# Mutations in a nanobody designed against dTTP/UTP pyrophosphatase

The target is dTTP/UTP pyrophosphatase from the Terrabacteria group.

Target sequence: MLILASSSPRRQLLLKKVVEDFSIRVPDYDERSLHLPPESLALEESKMKAYAVFSLHPQDEVLACDTTVVLKGEVLGKPKSEEDAIAMLLRESGQWQTVLSGYTYLRKGKEISRTVATKVLFNPLSEEQIREYVATKKPLDKAGAYGIQDDYPLIASIQGSFDNVMGLPTEALIKHVKPFLRTK

Starting nanobody, numbered sequentially: QVQLVESGGGLVQAGGSLRLSCAASGFDASRSVMGWYRQAPGKEREFVAAIIILVNYTYYADSVKGRFTISRDNAKNTVYLQMNSLKPEDTAVYYCAVILFSSGTESELELYWGQGTQVTVSS

The predicted pose of the binder on its target:
Amino acid sequence: MLILASSSPRRQLLLKKVVEDFSIRVPDYDERSLHLPPESLALEESKMKAYAVFSLHPQDEVLACDTTVVLKGEVLGKPKSEEDAIAMLLRESGQWQTVLSGYTYLRKGKEISRTVATKVLFNPLSEEQIREYVATKKPLDKAGAYGIQDDYPLIASIQGSFDNVMGLPTEALIKHVKPFLRTK
Amino acid sequence: QVQLVESGGGLVQAGGSLRLSCAASGFDASRSVMGWYRQAPGKEREFVAAIIILVNYTYYADSVKGRFTISRDNAKNTVYLQMNSLKPEDTAVYYCAVILFSSGTESELELYWGQGTQVTVSS
């Protein structure tokens, strides 16, 4: 049985593009314990989550993913408040950023671990537009203070995978992981 | 050549304590998960506790949280399991295990086991 090591509803929905059946196990792992450069953080976090779940289920297949928003070399986490979300979105306005996902697939005898990058260009946004979006409360639990699937015109352009920006690089999983799955 | 040698098992009364040791050699522990599993007669081997060496992160099976503590000695590649408030249901053969991290994008996952040490908790 394939185990998705994630509580993210978006990752659960996206994984259905890759496999028909899977189970969910939330990893007992505190992500804030890693202090790594932005370019390697998502990959290493995905490994830690995968190993934590695989330790409990060594006869199963495990897939973990971690997604990081990087603006001008700085990791953008979840906002701490509405004011922080506004400040974060003001910095993102009109700028290119990189969404990095790391994924790790484990089973007995096999480990696959890769990074997927997607570049995202924000529309120029006025402070009024940003405050309106933050008032919806949608950005408060999301890295970078935004969700690309939110019904608000934040994004001008994407170079890469839309699914990666949503939190799971399904195209890469189909190409590099699906051929090795025991679960269908 | 990976070697894992467990010690510290024995007979103890309920409510007592034991400390297990796992001496590891033949690999670079810096990128590994080391841990403890146990197997009672007629049952499948089950997870007890582990430590992700690189980040010194510990995690436990629900049945042992608050009673057992895993720790390590970096200098000797040795991992310890401090078992407190022992119960008869903790009776099992305890196995040390290691998962070695791959350095590549696609590789073989390496999982190794020790030979085990008996822990018996009398009521």
């Amino acid at each position: 049985m394939l185990i998705l090591a994630s509580s993210s509803p978006r990752r659960q929905l996206l994984l259905k593009k890759v496999v028909e059946d899977f189970s969910i196990r939330v990893p007992d792992y505190d992500e804030r314990s890693l202090h790594l450069p932005p370019e390697s953080l998502a990959l290493e976090e995905s490994k830690m989550k995968a190993y934590a779940v695989f330790s409990l289920h060594p006869q199963d297949e495990v897939l973990a993913c971690d997604t990081t928003v990087v603006l001008k070399g700085e990791v953008l986490g979840k906002p701490k408040s509405e004011e922080d979300a506004i400040a974060m979105l003001l910095r993102e306005s009109g700028q290119w950023q990189t969404v990095l996902s790391g994924y790790t697939y484990l089973r007995k005898g096999k480990e696959i671990s890769r990074t997927v990058a997607t570049k995202v260009l924000f529309n120029p946004l006025s402070e009024e537009q940003i405050r309106e979006y933050v008032a919806t409360k949608k950005p408060l639990d999301k890295a970078g203070a935004y969700g690309i699937q939110d019904d608000y015109p934040l994004i001008a352009s994407i170079q890469g995978s839309f699914d990666n920006v949503m939190g799971l690089p399904t195209e890469a999983l189909i190409k590099h992981v699906k051929p090795f799955l025991r679960t269908k | 050549q990976v070697q894992l040698v467990e010690s510290g098992g024995g007979l103890v009364q309920a409510g007592g304590s034991l400390r297990l040791s796992c001496a590891a050699s033949g690999f670079d522990a810096s990128r590994s998960v080391m841990g403890w599993y146990r197997q009672a007669p007629g049952k499948e081997r089950e997870f007890v506790a582990a430590i992700i060496i690189l980040v010194n992160y510990t995690y436990y099976a629900d049945s042992v949280k608050g009673r057992f503590t895993i720790s390590r000695d970096n200098a000797k590649n040795t991992v310890y399991l401090q078992m407190n408030s022992l119960k008869p249901e903790d009776t099992a053969v305890y196995y040390c295990a290691v998962i070695l991290f791959s350095s590549g994008t696609e590789s073989e996952l390496e999982l190794y086991w020790g030979q085990g040490t008996q822990v018996t908790v009398s009521s």

All structures and effects on binding described here come from computational predictions of the complex, and none is measured.

## Leucine 100 to phenylalanine, phenylalanine 101 to tyrosine, serine 102 to methionine

This CDR3 mutant is computed to be strongly unfavorable relative to the starting nanobody, which remains the template. In the template, Leu100 only grazes target Glu111, Phe101 lies against target Met48 and Tyr51, and the Ser102 backbone hydrogen-bonds to Glu111. The mutant cannot be placed reliably on the target, so its contacts are unknown, and no single mutation can be blamed.

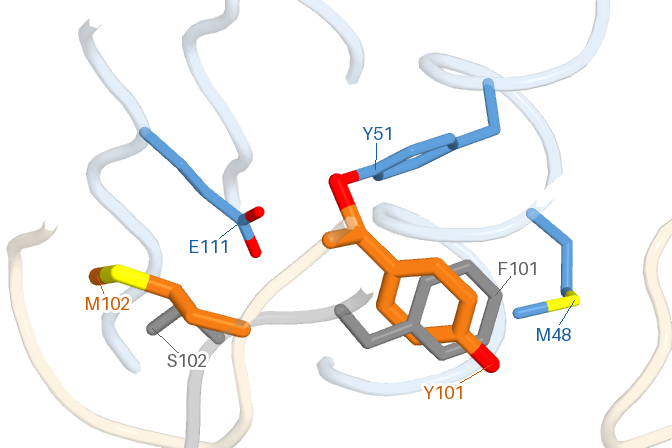
Phenylalanine 101 to tyrosine and serine 102 to methionine, with old side chains gray, new ones orange, and target Met48, Tyr51 and Glu111 blue. The close-ups each come from a single predicted structure, whose polar contacts are dashed; the description keeps to bonds found in a majority of the models.

## Arginine 31 to tyrosine

Changing arginine 31 to tyrosine in CDR1 is computed to be unfavorable, and the mutation is dropped. Arginine forms a salt bridge with target Glu44, despite the nearby positive charge of target Lys47. Tyrosine makes no lasting contact, suggesting that the bridge is worth more than any relief from repulsion.

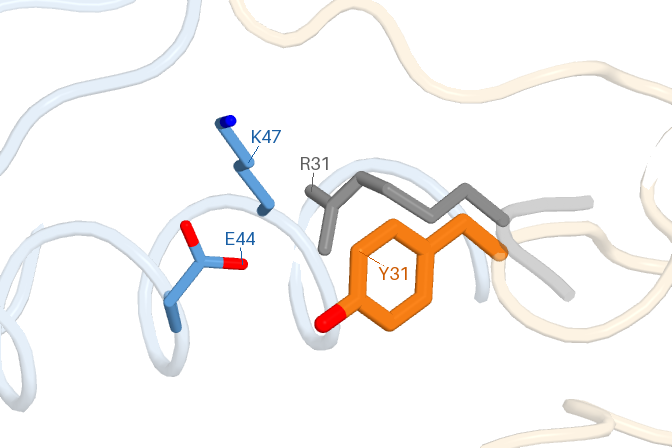
Arginine 31 to tyrosine, with target Glu44 and Lys47.

## Tyrosine 59 to valine

Tyrosine 59 to valine, in CDR2, is computed to be neutral, so the template stands. Tyrosine contacts target Ala52, Ser55 and Leu56 and hydrogen-bonds to Ser55, whereas the smaller valine reaches only Leu56. New packing may compensate: binder Ile52 meets target Tyr51, and binder Tyr57 meets target Ala52.

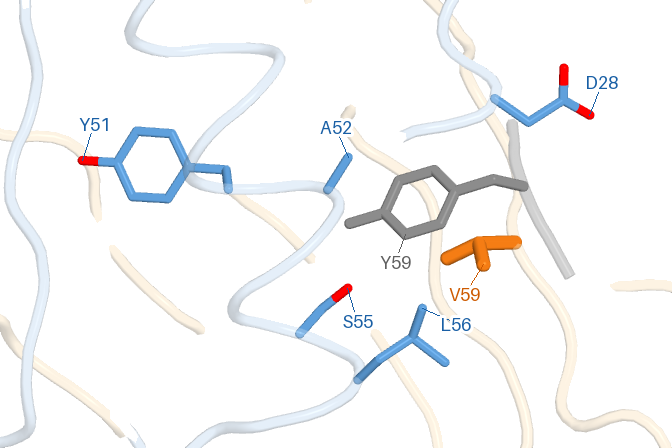
Tyrosine 59 to valine, with target Asp28, Tyr51, Ala52, Ser55 and Leu56.

## Arginine 31 to valine

Arginine 31 to valine is computed to be strongly unfavorable and is not kept. A short, uncharged side chain cannot reproduce the salt bridge to target Glu44, which again suggests that this pairing matters. With no dependable model of the complex, it is unclear why valine fares worse than tyrosine.

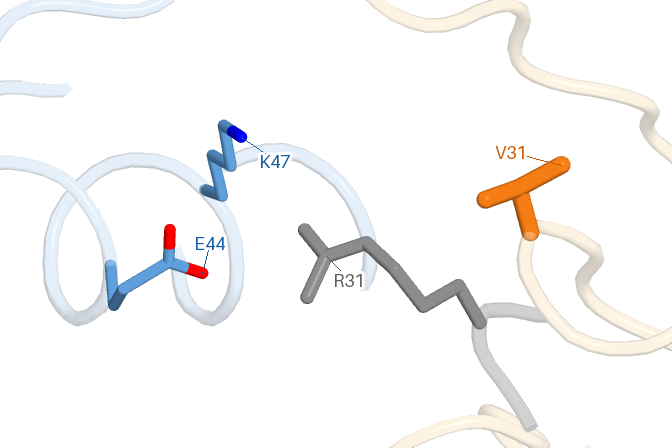
Arginine 31 to valine, beside target Glu44 and Lys47.

## Leucine 100 to phenylalanine, phenylalanine 101 to leucine, serine 107 to glycine

Together, these CDR3 mutations are computed to be highly unfavorable and are discarded. No reliable binding position emerges. Leucine removes the aromatic ring that meets target Met48 and Tyr51, while glycine may loosen the backbone that pairs with target Glu111. Binder Phe100, shared with the first mutant, could also be responsible.

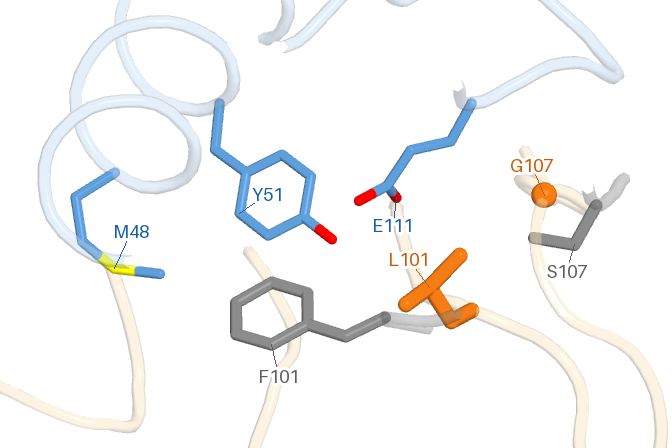
Phenylalanine 101 to leucine and serine 107 to glycine, with target Met48, Tyr51 and Glu111.

## Tyrosine 57 to tryptophan

Tyrosine 57 to tryptophan is computed to make little difference, and the template keeps tyrosine. This CDR2 residue rests on a target loop, hydrogen-bonding to the backbone of Asp28, Tyr29 and Asp30. Tryptophan loses those bonds but spreads across target Tyr29 through Arg32 and reaches Met48, so broader packing plausibly offsets the loss.

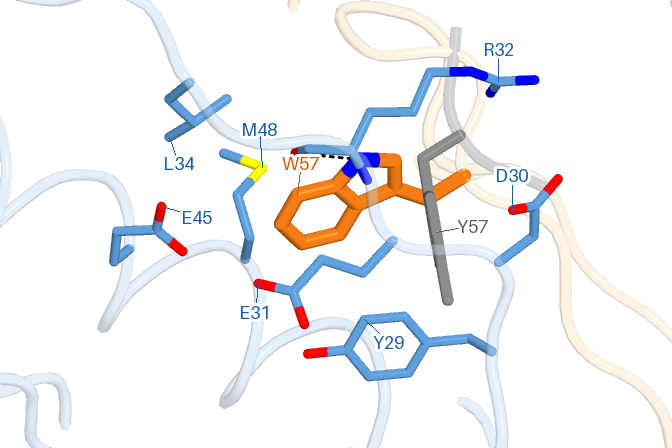
Tyrosine 57 to tryptophan, with target residues including Tyr29 through Arg32 and Met48.

## Serine 30 to aspartate, valine 55 to isoleucine, threonine 105 to glutamate

This mutant is computed to be favorable and becomes the template. In CDR3, Glu105 keeps threonine's backbone pairing with target Ser113 and adds packing and a salt bridge with target Arg114. In CDR2, the larger Ile55 retains target Leu34 and Met48 and also reaches Tyr29. The binder's Ser102 backbone gains a hydrogen bond to target Tyr51, while CDR1 position 30 has no persistent contact before or after. Both the charge pair and the extra packing may help, but their effects are not separated.

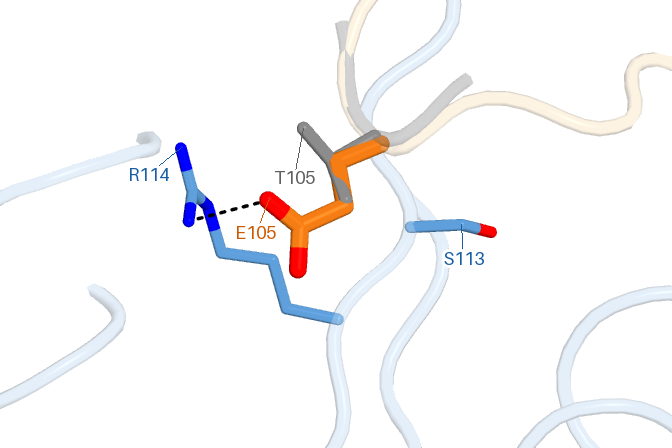
Threonine 105 to glutamate, with target Ser113 and Arg114.

## Isoleucine 55 to asparagine

Isoleucine 55 to asparagine is computed to be unfavorable, so isoleucine stays. Asparagine hydrogen-bonds to target Ser33 and still touches Leu34, but gives up Tyr29 and Met48. Other contacts shift, and binder Ser102 loses its bond to target Tyr51. A polar amide appears poorly suited to this largely hydrophobic patch.

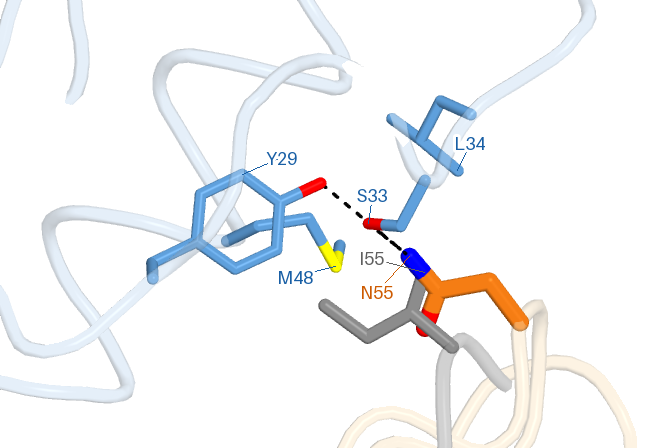
Isoleucine 55 to asparagine, with target Tyr29, Ser33, Leu34 and Met48.

## Serine 102 to tyrosine, glutamate 106 to lysine, serine 107 to histidine

The combination is computed to be strongly unfavorable and is not adopted. In the template's CDR3, the Ser102 backbone bonds to target Lys47 and Tyr51, Glu106 forms a salt bridge with target Lys110, and the Ser107 backbone pairs with target Glu111. The mutant yields no trustworthy complex. Charge reversal beside Lys110 is one possible cause, and crowding by two rings that replace small serines is another.

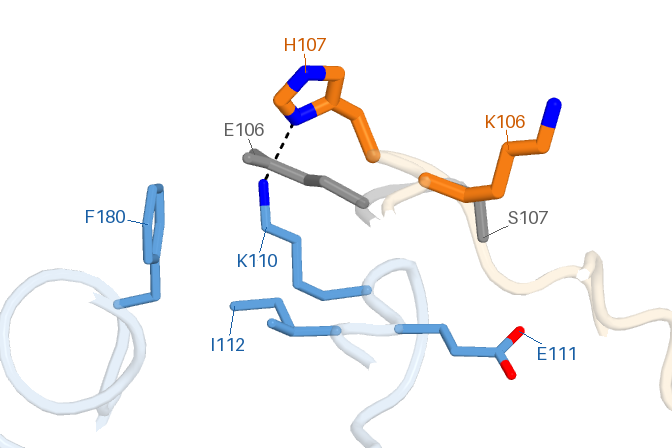
Serine 107 to histidine and glutamate 106 to lysine, with target Lys110, Glu111, Ile112 and Phe180.

## Valine 33 to phenylalanine, tyrosine 57 to tryptophan, glycine 104 to serine

These mutations are computed to be highly unfavorable, leaving the template unchanged. In CDR1, Val33 contacts target Tyr51, but Phe33 meets target Ser55 instead, and binder Tyr59 loses its hold on that serine. Binder Trp57 keeps target Tyr29 but loses Asp28, while CDR3 position 104 only brushes target Ser113 either way. Tryptophan alone is neutral on the earlier template, so the bulk of Phe33 is a reasonable but unproven suspect.

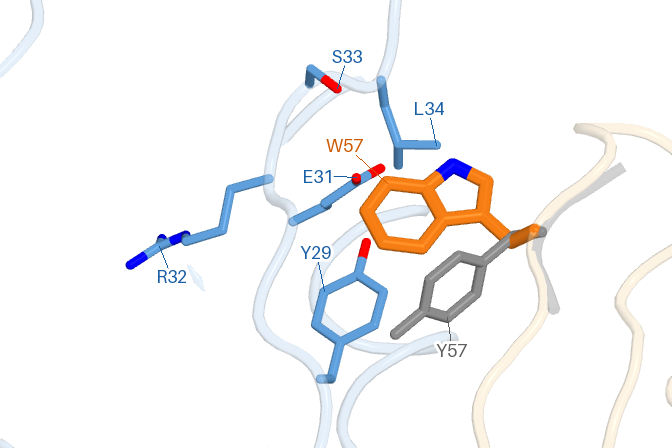
Tyrosine 57 to tryptophan, with the old binder superimposed on the new pose near target Tyr29 and Glu31 through Leu34.

## Tyrosine 57 to arginine, tyrosine 59 to phenylalanine, leucine 109 to isoleucine

Computed to be strongly unfavorable, this mutant is set aside. Binder Arg57 gains a salt bridge with target Asp28, but Phe59, lacking a hydroxyl, loses the bond to target Ser55 as well as packing with Ser55 and Leu56. In CDR3, Ile109 trades target Phe54 for Leu106 and a backbone bond to Gly109. Binder Ser102 also loses its bond to target Tyr51. The losses along the target helix may outweigh the gains, though no mutation is isolated.

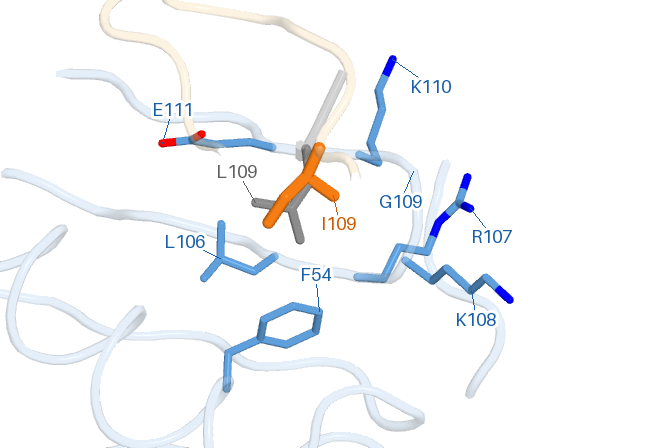
Leucine 109 to isoleucine, with target Phe54 and Leu106 through Glu111.

## Phenylalanine 101 to tyrosine

On its own, phenylalanine 101 to tyrosine is computed to be strongly unfavorable and is dropped. Either ring contacts target Met48 and Tyr51, but binder Ile52 now loses target Ala52, and binder Ser102 loses its bond to Tyr51. The added hydroxyl may be costly to bury or may displace its neighbors. It could also contribute to the first mutant's result.

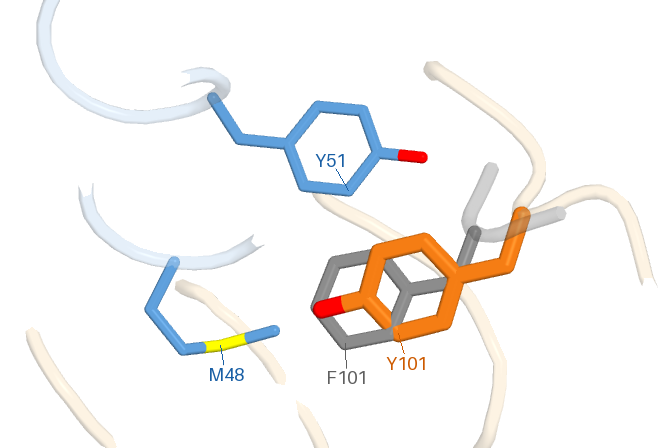
Phenylalanine 101 to tyrosine, with target Met48 and Tyr51.

## Leucine 100 to proline

Leucine 100 to proline is computed to be favorable and enters the template. Neither residue does more than graze target Tyr51, so the effect is probably indirect. Binder Leu109 gains packing with target Arg107 and a backbone bond to Gly109, and binder Tyr57 reaches target Ala52. Proline restricts backbone rotation and may hold CDR3 in a shape that fits the target.

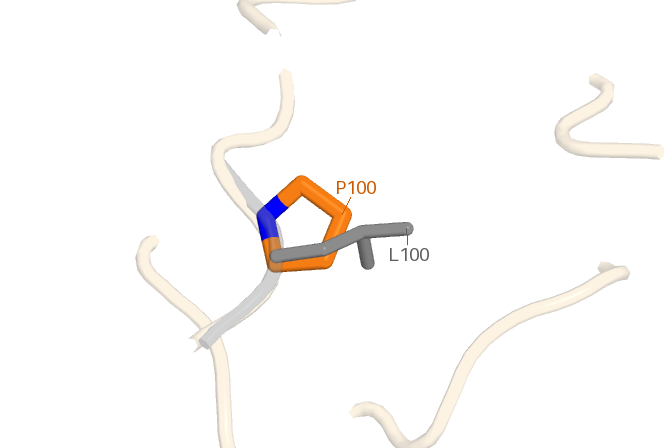
Leucine 100 to proline, with no target residue near enough to be drawn.

## Isoleucine 52 to methionine, leucine 111 to isoleucine

The pair is computed to be favorable, and both mutations are carried forward. In CDR2, the longer, flexible Met52 keeps target Ala52 and adds Met48. In CDR3, Ile111 settles against target Phe54, whereas leucine only skims target Pro58. Binder Leu109 also gains target Tyr51. Fuller hydrophobic coverage of the helix is a likely explanation, with each mutation's share unknown.

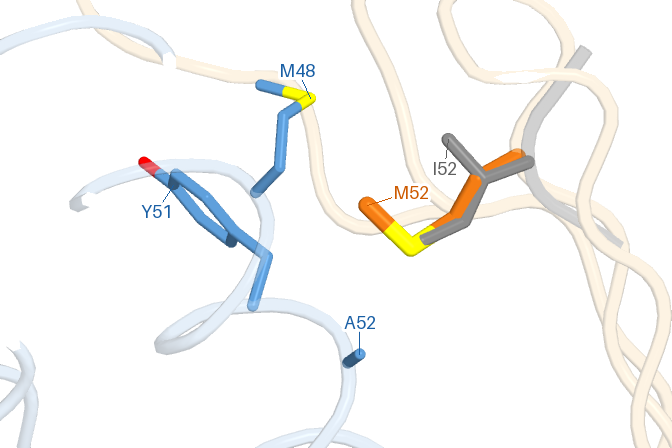
Isoleucine 52 to methionine, with target Met48, Tyr51 and Ala52.

## Tyrosine 57 to arginine, leucine 109 to glutamate

This double mutant is computed to be highly unfavorable and does not replace the template. Its placement on the target is uncertain. Binder Leu109 normally nestles among target Tyr51, Phe54 and Leu106, where burying a carboxylate would probably be costly. Arginine also removes the ring that covers target Pro27 through Tyr29 and Ala52, so either mutation may contribute.

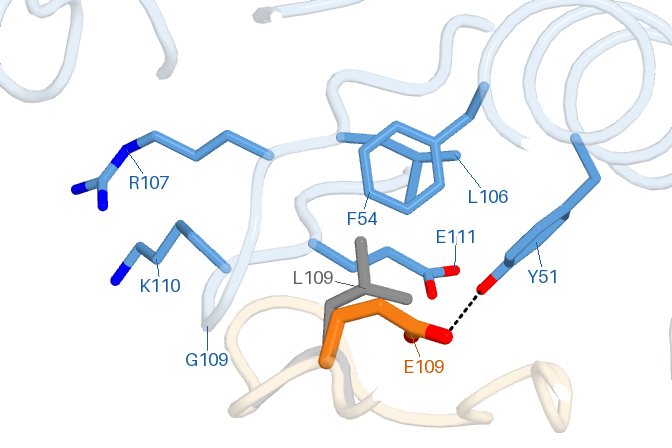
Leucine 109 to glutamate, with target residues including Tyr51, Phe54, Leu106 and Lys110.

## Isoleucine 55 to leucine

Changing isoleucine 55 to leucine is computed to be strongly unfavorable, and the template is retained. Leucine keeps target Tyr29, Leu34 and Met48, and its backbone adds a bond to Arg32. Among other shifts, however, binder Leu54 loses target Leu34 and Met48, and binder Tyr57 loses target Pro27. Moving the side-chain branch may reshape CDR2, although the contacts do not fully explain so large an effect.

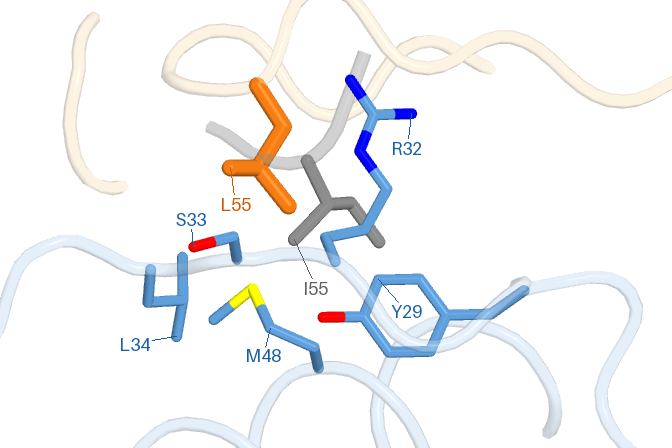
Isoleucine 55 to leucine, with target Tyr29, Arg32, Ser33, Leu34 and Met48.

## The final design and what the predictions favor

The best design carries serine 30 to aspartate, isoleucine 52 to methionine, valine 55 to isoleucine, leucine 100 to proline, threonine 105 to glutamate and leucine 111 to isoleucine. It is computed to be far more favorable than the starting nanobody, and its interface is predicted with confidence.

Final sequence: QVQLVESGGGLVQAGGSLRLSCAASGFDADRSVMGWYRQAPGKEREFVAAIMILINYTYYADSVKGRFTISRDNAKNTVYLQMNSLKPEDTAVYYCAVIPFSSGEESELEIYWGQGTQVTVSS

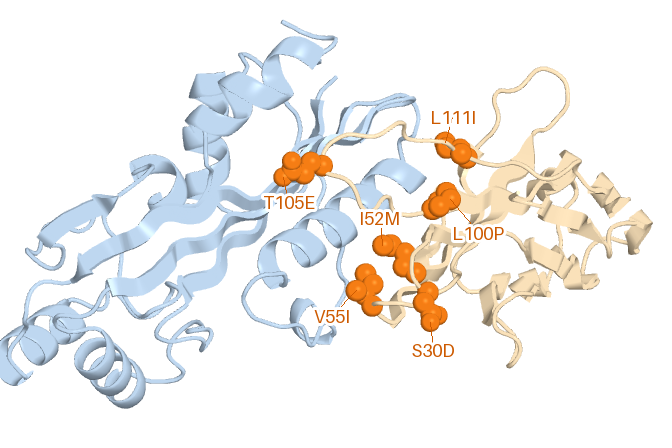
The final complex, with the target pale blue, the binder pale orange and side chains that differ from the start as orange spheres.

The predictions favor a binder that covers the target helix at Met48, Tyr51, Ala52 and Phe54 with nonpolar side chains, here Val33, Met52, Ile99, Phe101, Leu109 and Ile111. Binder Leu54 and Ile55 extend this surface to target Leu34, with a beta-branched hydrophobic residue apparently preferred at 55. Binder position 57 accepts tyrosine or tryptophan, and 59 tolerates valine, at least on the starting template.

Around this core, the favored designs pair the backbones of binder residues 105, 107 and 109 with target Ser113, Glu111 and Gly109, with binder Pro100 possibly steadying the loop. Binder Arg31, Glu105 and Glu106 supply opposite charges to target Glu44, Arg114 and Lys110, respectively.

The predictions disfavor tyrosine or valine at binder position 31, tyrosine at 101, and asparagine or leucine at 55. Bulky residues at 33, 100, 102 or 107, arginine at 57, lysine at 106 and glutamate at 109 also warrant caution, although the evidence against them comes only from combined mutations.